Researcher: Which surface does this 63-residue minibinder cover on its target, the nucleoid-associated protein BWX88_04205 from Planctomycetota?

The target is: MFGDIGKMLKMAGQLKTKLPEVRQRIQSSQFTGQSAGGRVRAVVNGKLGLETLEIQPELLAELSADGSLDASLLGDLLKVAISDGQQQAADAMQQAMMELTGGMKLPGMDGLF

The starting binder is: MIKIKISEPIDPDEIVVMERDGEIYIRLGKIVVESELEGSSKAGPLTPEMREAFEKARKEQEQ

Predicted structure:
Amino acid sequence: MFGDIGKMLKMAGQLKTKLPEVRQRIQSSQFTGQSAGGRVRAVVNGKLGLETLEIQPELLAELSADGSLDASLLGDLLKVAISDGQQQAADAMQQAMMELTGGMKLPGMDGLF
Amino acid sequence: MIKIKISEPIDPDEIVVMERDGEIYIRLGKIVVESELEGSSKAGPLTPEMREAFEKARKEQEQ
């Protein structure tokens, strides 16, 4: 625990200035999730939305080998790829906040996100 | 390749895929992507008729 309240107040002021910049950096970043050995690729942004979704034609052919598409399996592969990208985005935000704060909890910080 | 921008968060657990008449339909929340197996795709809003079709497909896939 810091025993110097002056240092904590200085850090809080710097966080107020830096926090929007860090949030914007992560939110405008892209994260690529994948499944099926890379044959499904989902680019997710830092707001957890989807930028692109790519499915290799070879995978679609494989999932249709019995005459009709295995839609349930394709759906599962899409869920995995998108979840993978979203987890990377969440981890990046958490890492950036941890680096910004040095792992410390500051008064009023919860309202700054 | 499907290029869609959805700025709100997507819930992966609400993704449903179905195939109809050789075309693939993917529900991504309020947006449906239609893709031919041979490569072209287009996107549009989820209609009430499509919502019913996706709910039926989800139930059948859970069996």

Modeller: It covers a strand edge and the neighbouring helices. The binder's N-terminal segment pairs with the target's backbone around Leu48 to Leu53, while binder Ile15, Val17, Ile24 and Ile26 meet a hydrophobic patch that includes target Leu60, Leu69, Leu74 and Leu78. All structures and outcomes here are computed, not measured.

Researcher: Do the binder substitutions isoleucine 2 to alanine, isoleucine 6 to leucine and proline 9 to isoleucine improve affinity?

Modeller: No, predicted affinity drops. The N-terminal pairing slides along the target strand. Position 2 loses its backbone hydrogen bond to target Leu53, and target Leu48 loses both the packing from position 9 and its bond to binder Ile10. Those losses may outweigh the new pairings.

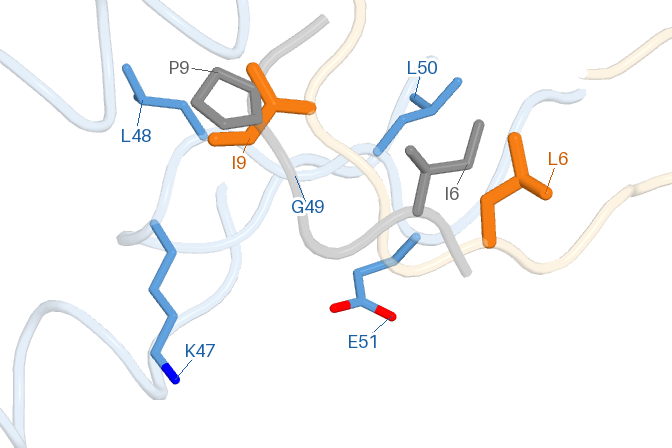
Isoleucine 6 to leucine and proline 9 to isoleucine near target Leu48, Leu50 and Glu51, with old side chains gray, new ones orange and target residues blue. Throughout, dashed lines are the polar contacts of just the one model drawn; the text follows the consensus of the predictions, so the two can differ.

Researcher: Would you keep or drop serine 7 to asparagine with leucine 37 to methionine?

Modeller: Keep it; predicted binding improves, and this becomes the working design. Position 7 remains peripheral, but flexible Met37 reaches from its loop to target Leu60, where leucine had no stable contact. Binder Ile2 also gains packing on target Ile55, and binder Lys3 a salt bridge to target Glu54. Either substitution could be responsible.

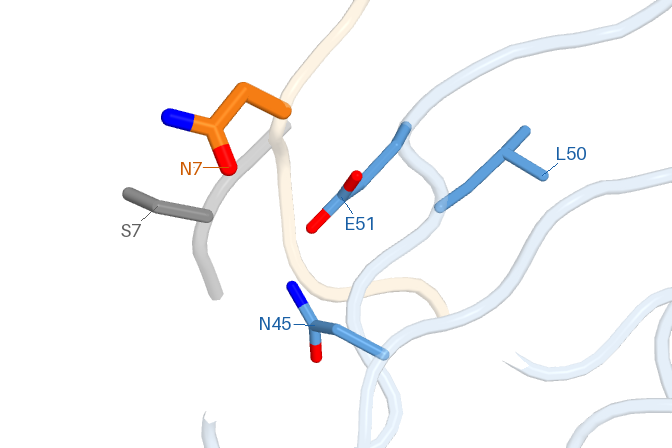
Serine 7 to asparagine near target Asn45, Leu50 and Glu51, with the old binder laid onto the new pose.

Researcher: True or false: isoleucine 24 to valine with glutamine 61 to lysine favors binding over the working design.

Modeller: False; it strongly disfavors binding in the prediction. On the binder's second strand, the shorter valine keeps target Leu69 but no longer reaches Leu60. In the binder's helix, Lys61 only grazes target Ser72, which glutamine rested against. Both losses may matter.

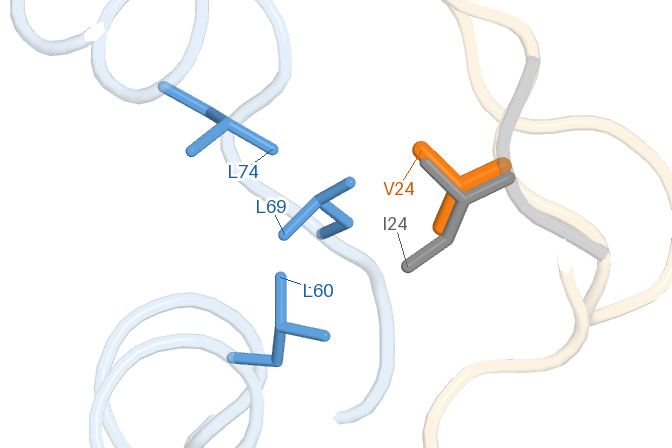
Isoleucine 24 to valine near target Leu60, Leu69 and Leu74.

Researcher: Does binding survive methionine 18 to phenylalanine and glutamate 19 to asparagine?

Modeller: Yes, predicted binding is essentially intact. On the first strand, position 18 just brushes target Ala71 either way. Asn19 loses the hydrogen bond to target Leu69's backbone but still packs there, so that bond seems dispensable.

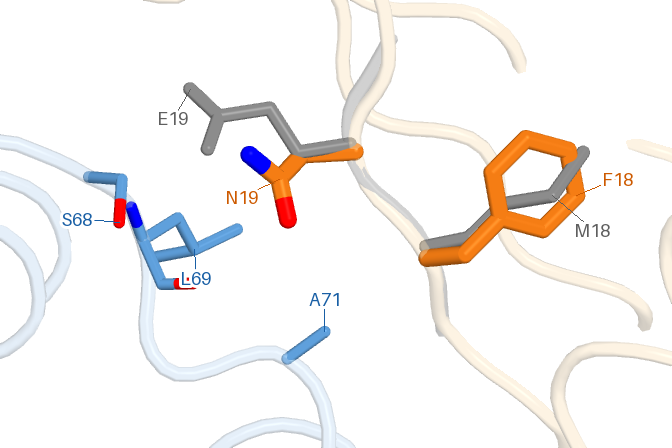
Methionine 18 to phenylalanine and glutamate 19 to asparagine near target Ser68, Leu69 and Ala71.

Researcher: Do methionine 18 to tyrosine, glutamate 19 to aspartate and leucine 28 to alanine undermine the working design?

Modeller: Yes, severely by prediction, and the mutant has no reliable placement to inspect. Leu28 hardly touched the target, but trimming it might loosen the binder's core. A short, charged aspartate might also suit target Leu69 poorly.

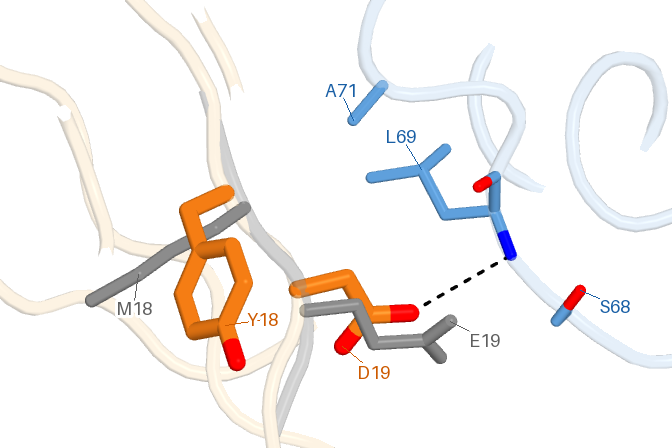
Methionine 18 to tyrosine and glutamate 19 to aspartate near target Ser68, Leu69 and Ala71.

Researcher: Do lysine 3 to phenylalanine, glutamate 8 to leucine and glutamine 61 to methionine weaken binding?

Modeller: Yes, predicted binding is much weaker. Phe3 touches target Glu54 but cannot form lysine's salt bridge. Leu8 retains the backbone bond to target Leu50, and Met61 stays against target Ser72. So little changes that the contacts hardly explain the size of the drop.

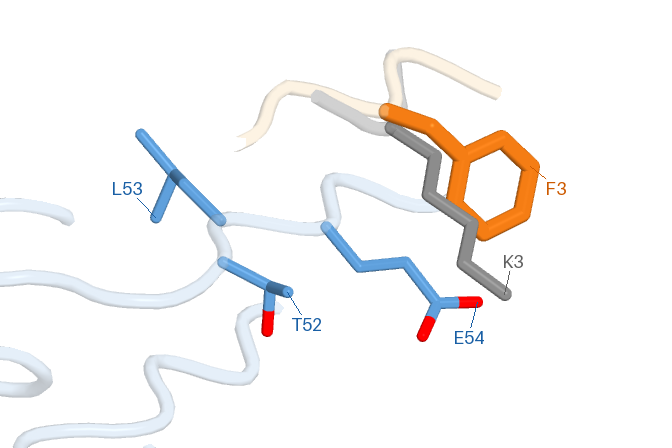
Lysine 3 to phenylalanine near target Thr52, Leu53 and Glu54.

Researcher: Does affinity improve with isoleucine 2 to phenylalanine, glutamate 8 to lysine and proline 12 to tyrosine?

Modeller: No, computed affinity falls. Positions 2 and 8 lose their backbone bonds to target Ile55 and Leu50. Loop residue Pro12 lay against target Lys79, Ser83 and Gln86, whereas tyrosine keeps only Lys79. The binder appears to loosen along both strand and helix.

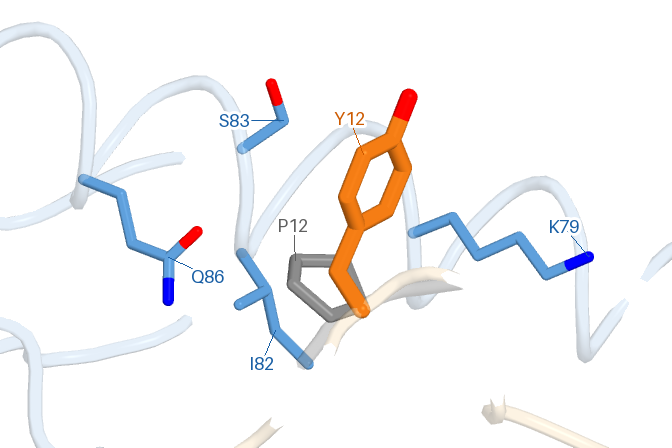
Proline 12 to tyrosine near target Lys79, Ile82, Ser83 and Gln86.

Researcher: Keep or drop proline 12 to alanine with isoleucine 15 to phenylalanine?

Modeller: Drop it; predicted binding suffers badly, and no convincing complex emerges. Ile15 sat against target Leu78, where an aromatic ring may be too bulky. Alanine also offers the target helix less surface than proline did.

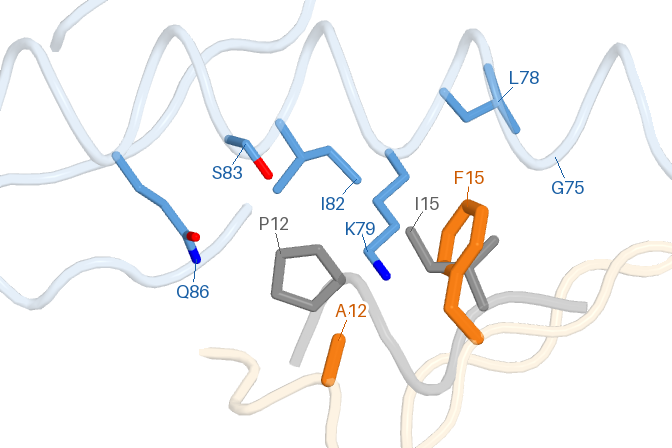
Proline 12 to alanine and isoleucine 15 to phenylalanine near target Leu78, Lys79, Ser83 and Gln86.

Researcher: True or false: isoleucine 2 to phenylalanine, glutamate 19 to phenylalanine and leucine 28 to methionine favor binding.

Modeller: False; predicted binding is about the same. Phe2 still packs on target Ile55 and now pairs with Leu53. Phe19 trades its hydrogen bond for packing across target Ser68 and Leu69, and Met28 reaches target Leu50. Binder Lys3 loses its salt bridge while Lys5 gains one to target Glu51, so gains and losses may cancel.

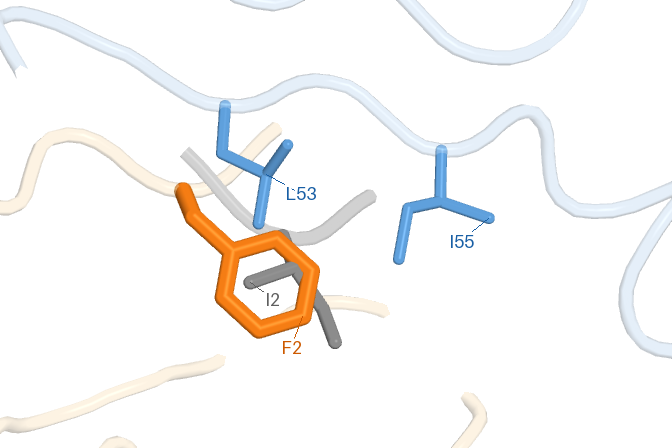
Isoleucine 2 to phenylalanine near target Leu53 and Ile55, with the old binder laid onto the new pose.

Researcher: Does binding survive isoleucine 2 to phenylalanine, isoleucine 6 to methionine and valine 17 to lysine?

Modeller: No, it is predicted to weaken greatly, with no dependable pose. Val17 nestled against target Ala71, Leu74 and Gly75, and burying a long, charged lysine there is probably costly. Phe2 is tolerated in the previous mutant, but Met6, on the pairing segment, could share the blame.

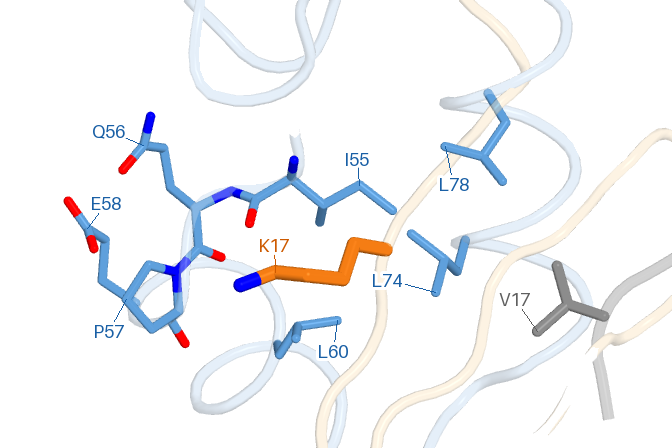
Valine 17 to lysine with target residues including Leu60, Leu74 and Leu78, the mutant laid onto the earlier design's pose.

Researcher: Does isoleucine 4 to valine with glutamate 19 to glutamine undermine the working design?

Modeller: No, it builds on it in the prediction, and both substitutions carry forward. Val4 keeps the backbone bond to target Leu53, and Gln19 keeps both the bond and the packing at target Leu69. These unchanged contacts don't explain the gain, though a neutral amide may be cheaper to bury than a charge.

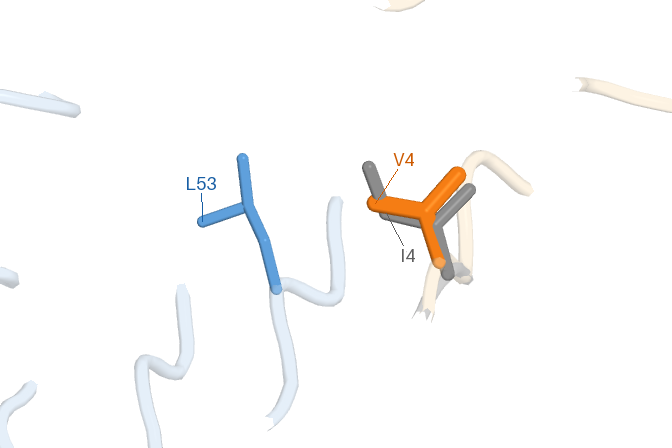
Isoleucine 4 to valine near target Leu53.

Researcher: Do isoleucine 2 to alanine, isoleucine 15 to threonine and glutamine 61 to histidine weaken binding?

Modeller: Yes, sharply, according to the prediction. Ala2 gives up packing on target Ile55 and Leu60. Thr15 loses target Lys79 and brings a polar group beside Leu78, while His61 keeps target Ser72 but loses Ala71. Reduced hydrophobic coverage is a plausible cause.

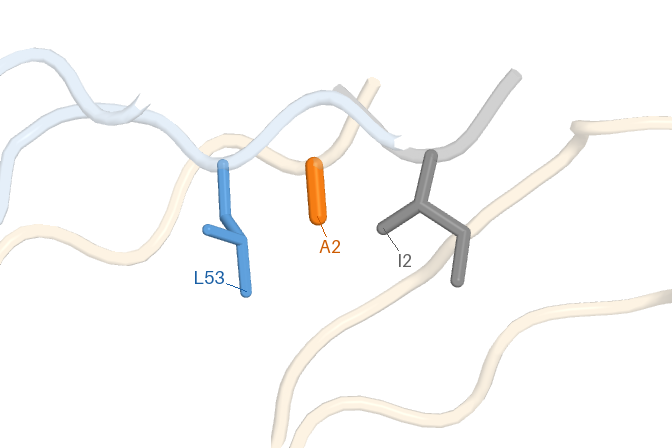
Isoleucine 2 to alanine near target Leu53, with the old binder laid onto the new pose.

Researcher: Do lysine 3 to histidine, glutamate 23 to leucine and glutamate 36 to threonine improve affinity?

Modeller: Yes, predicted affinity improves, making this the working design. His3 gives up the salt bridge to target Glu54 and rests on Thr52. The pairing shifts, with binder Ile2 bonding to target Leu53 and binder Val4 packing on target Leu50. Leu23 makes no lasting contact and Thr36 only skims target Leu60, so any benefit from them is probably indirect.

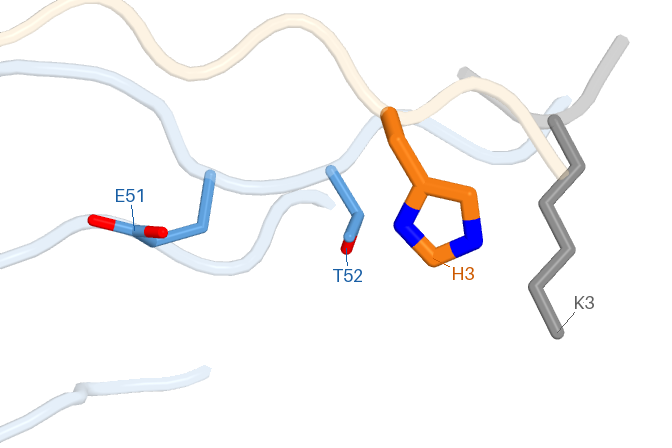
Lysine 3 to histidine near target Glu51 and Thr52, with the old binder laid onto the new pose.

Researcher: Keep or drop proline 12 to leucine, isoleucine 15 to valine and lysine 59 to arginine?

Modeller: Either way; predicted binding barely shifts, so the working design stands. Leu12 exchanges target Lys79 and Gln86 for Ile82. Val15 holds target Leu78 and adds Lys79, and position 59 stays off the interface. Aliphatic side chains seem to suit this helix face.

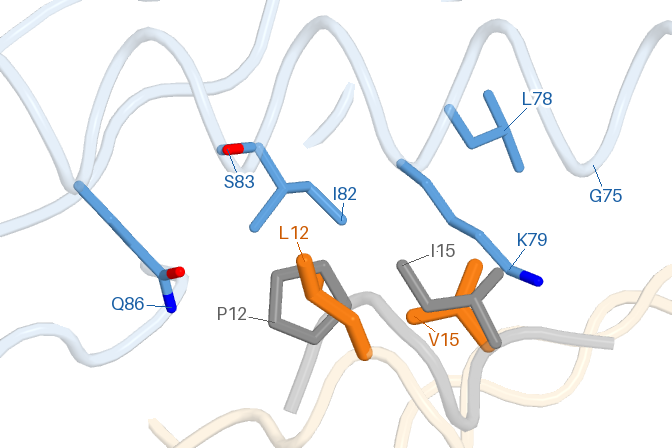
Proline 12 to leucine and isoleucine 15 to valine near target Leu78, Lys79, Ile82 and Gln86.

Researcher: True or false: isoleucine 6 to valine, proline 12 to leucine and arginine 27 to glutamine favor binding.

Modeller: False; computed binding is largely unaffected. Val6 swaps backbone bonds to target Asn45 and Leu50 for one to Glu51, while packing on Leu50. Leu12 again finds target Ile82, and position 27 makes no sustained contact.

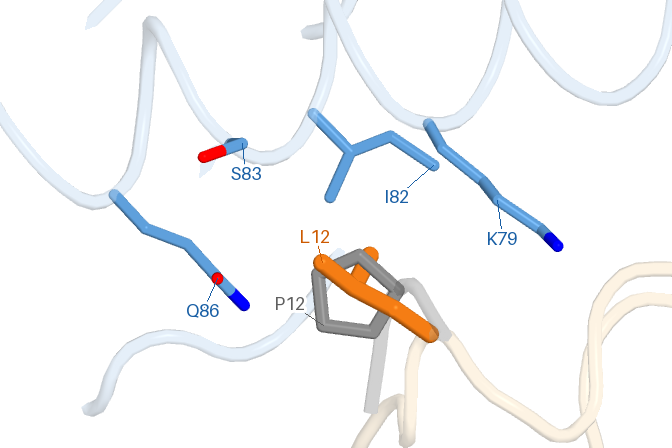
Proline 12 to leucine near target Lys79, Ile82, Ser83 and Gln86.

Researcher: Does binding survive isoleucine 6 to valine with serine 35 to alanine?

Modeller: Yes, about intact in the prediction. Val6 makes the same swap, and binder Ile2 moves along to target Ile55. Position 35, on the third strand, remains out of contact. The strand edge apparently accepts either alignment.

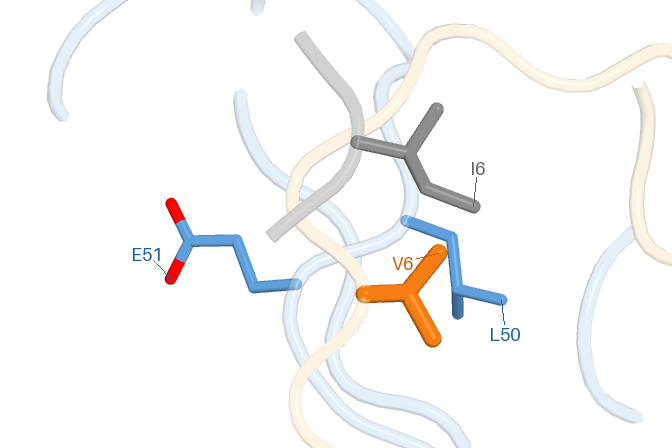
Isoleucine 6 to valine near target Leu50 and Glu51, with the old binder laid onto the new pose.

Researcher: Do aspartate 13 to alanine and leucine 28 to proline undermine the working design?

Modeller: Yes, the predicted loss is large. Ala13 cannot make the loop's salt bridge to target Lys79. Pro28 gains packing on target Leu50, but proline lacks a backbone NH and may distort the binder's second strand. Either could account for it.

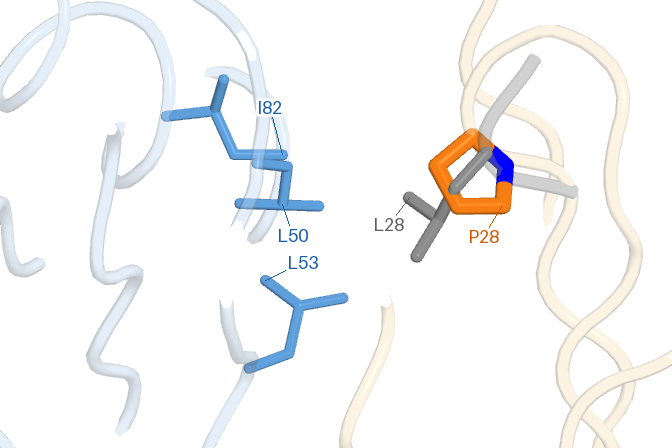
Leucine 28 to proline near target Leu50, Leu53 and Ile82.

Researcher: Do valine 17 to leucine, methionine 18 to leucine and isoleucine 24 to valine weaken binding?

Modeller: Yes, predicted binding weakens greatly. Leu17 keeps target Leu74 and reaches Leu78 but leaves Ala71 and Gly75, suggesting it is too large for valine's niche. Leu18 has no stable contact, and Val24 again falls short of target Leu60.

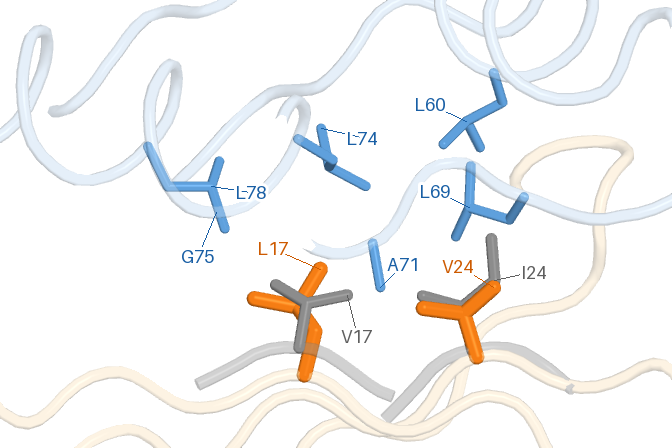
Valine 17 to leucine and isoleucine 24 to valine near target Leu60, Leu69, Ala71, Leu74, Gly75 and Leu78.

Researcher: Which design is best overall?

Modeller: The one carrying His3, Val4, Asn7, Gln19, Leu23, Thr36 and Met37. It is predicted to bind far better than the start, with a confidently modelled interface.

Its sequence is: MIHVKINEPIDPDEIVVMQRDGLIYIRLGKIVVESTMEGSSKAGPLTPEMREAFEKARKEQEQ

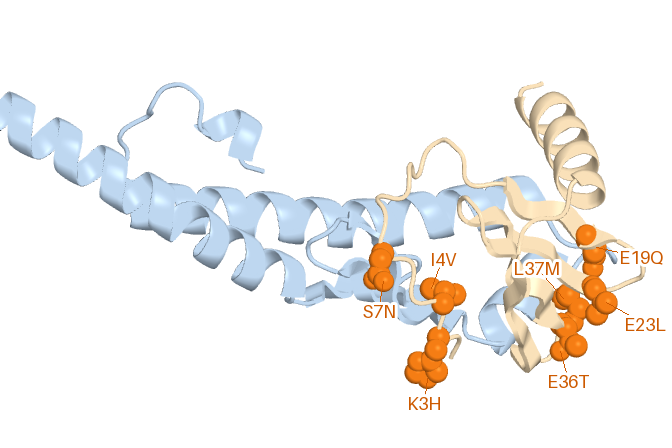
The final complex, with the target pale blue, the binder pale orange and side chains that differ from the start as orange spheres.

Researcher: What does this target want from a binder?

Modeller: The predictions favor an N-terminal segment that pairs with the strand edge, in either alignment, with binder Ile10 bonded to target Leu48. Over the helices they favor closely fitted hydrophobic residues: valine at 17 against target Ala71 and Gly75, isoleucine or valine at 15 and isoleucine at 26 on target Leu78, and isoleucine at 24 and methionine at 37 on target Leu60.

Around those, they favor proline or leucine at 12, aspartate at 13 opposite target Lys79, and glutamine at 61 on target Ser72. Position 19 has glutamine against target Leu69, though it tolerates varied side chains.

They disfavor mutants with alanine at 2, an aromatic or polar residue at 15, a larger or charged one at 17, a shorter one at 24, or alanine or proline at 28. Because every mutant combines substitutions, each of these preferences is an inference.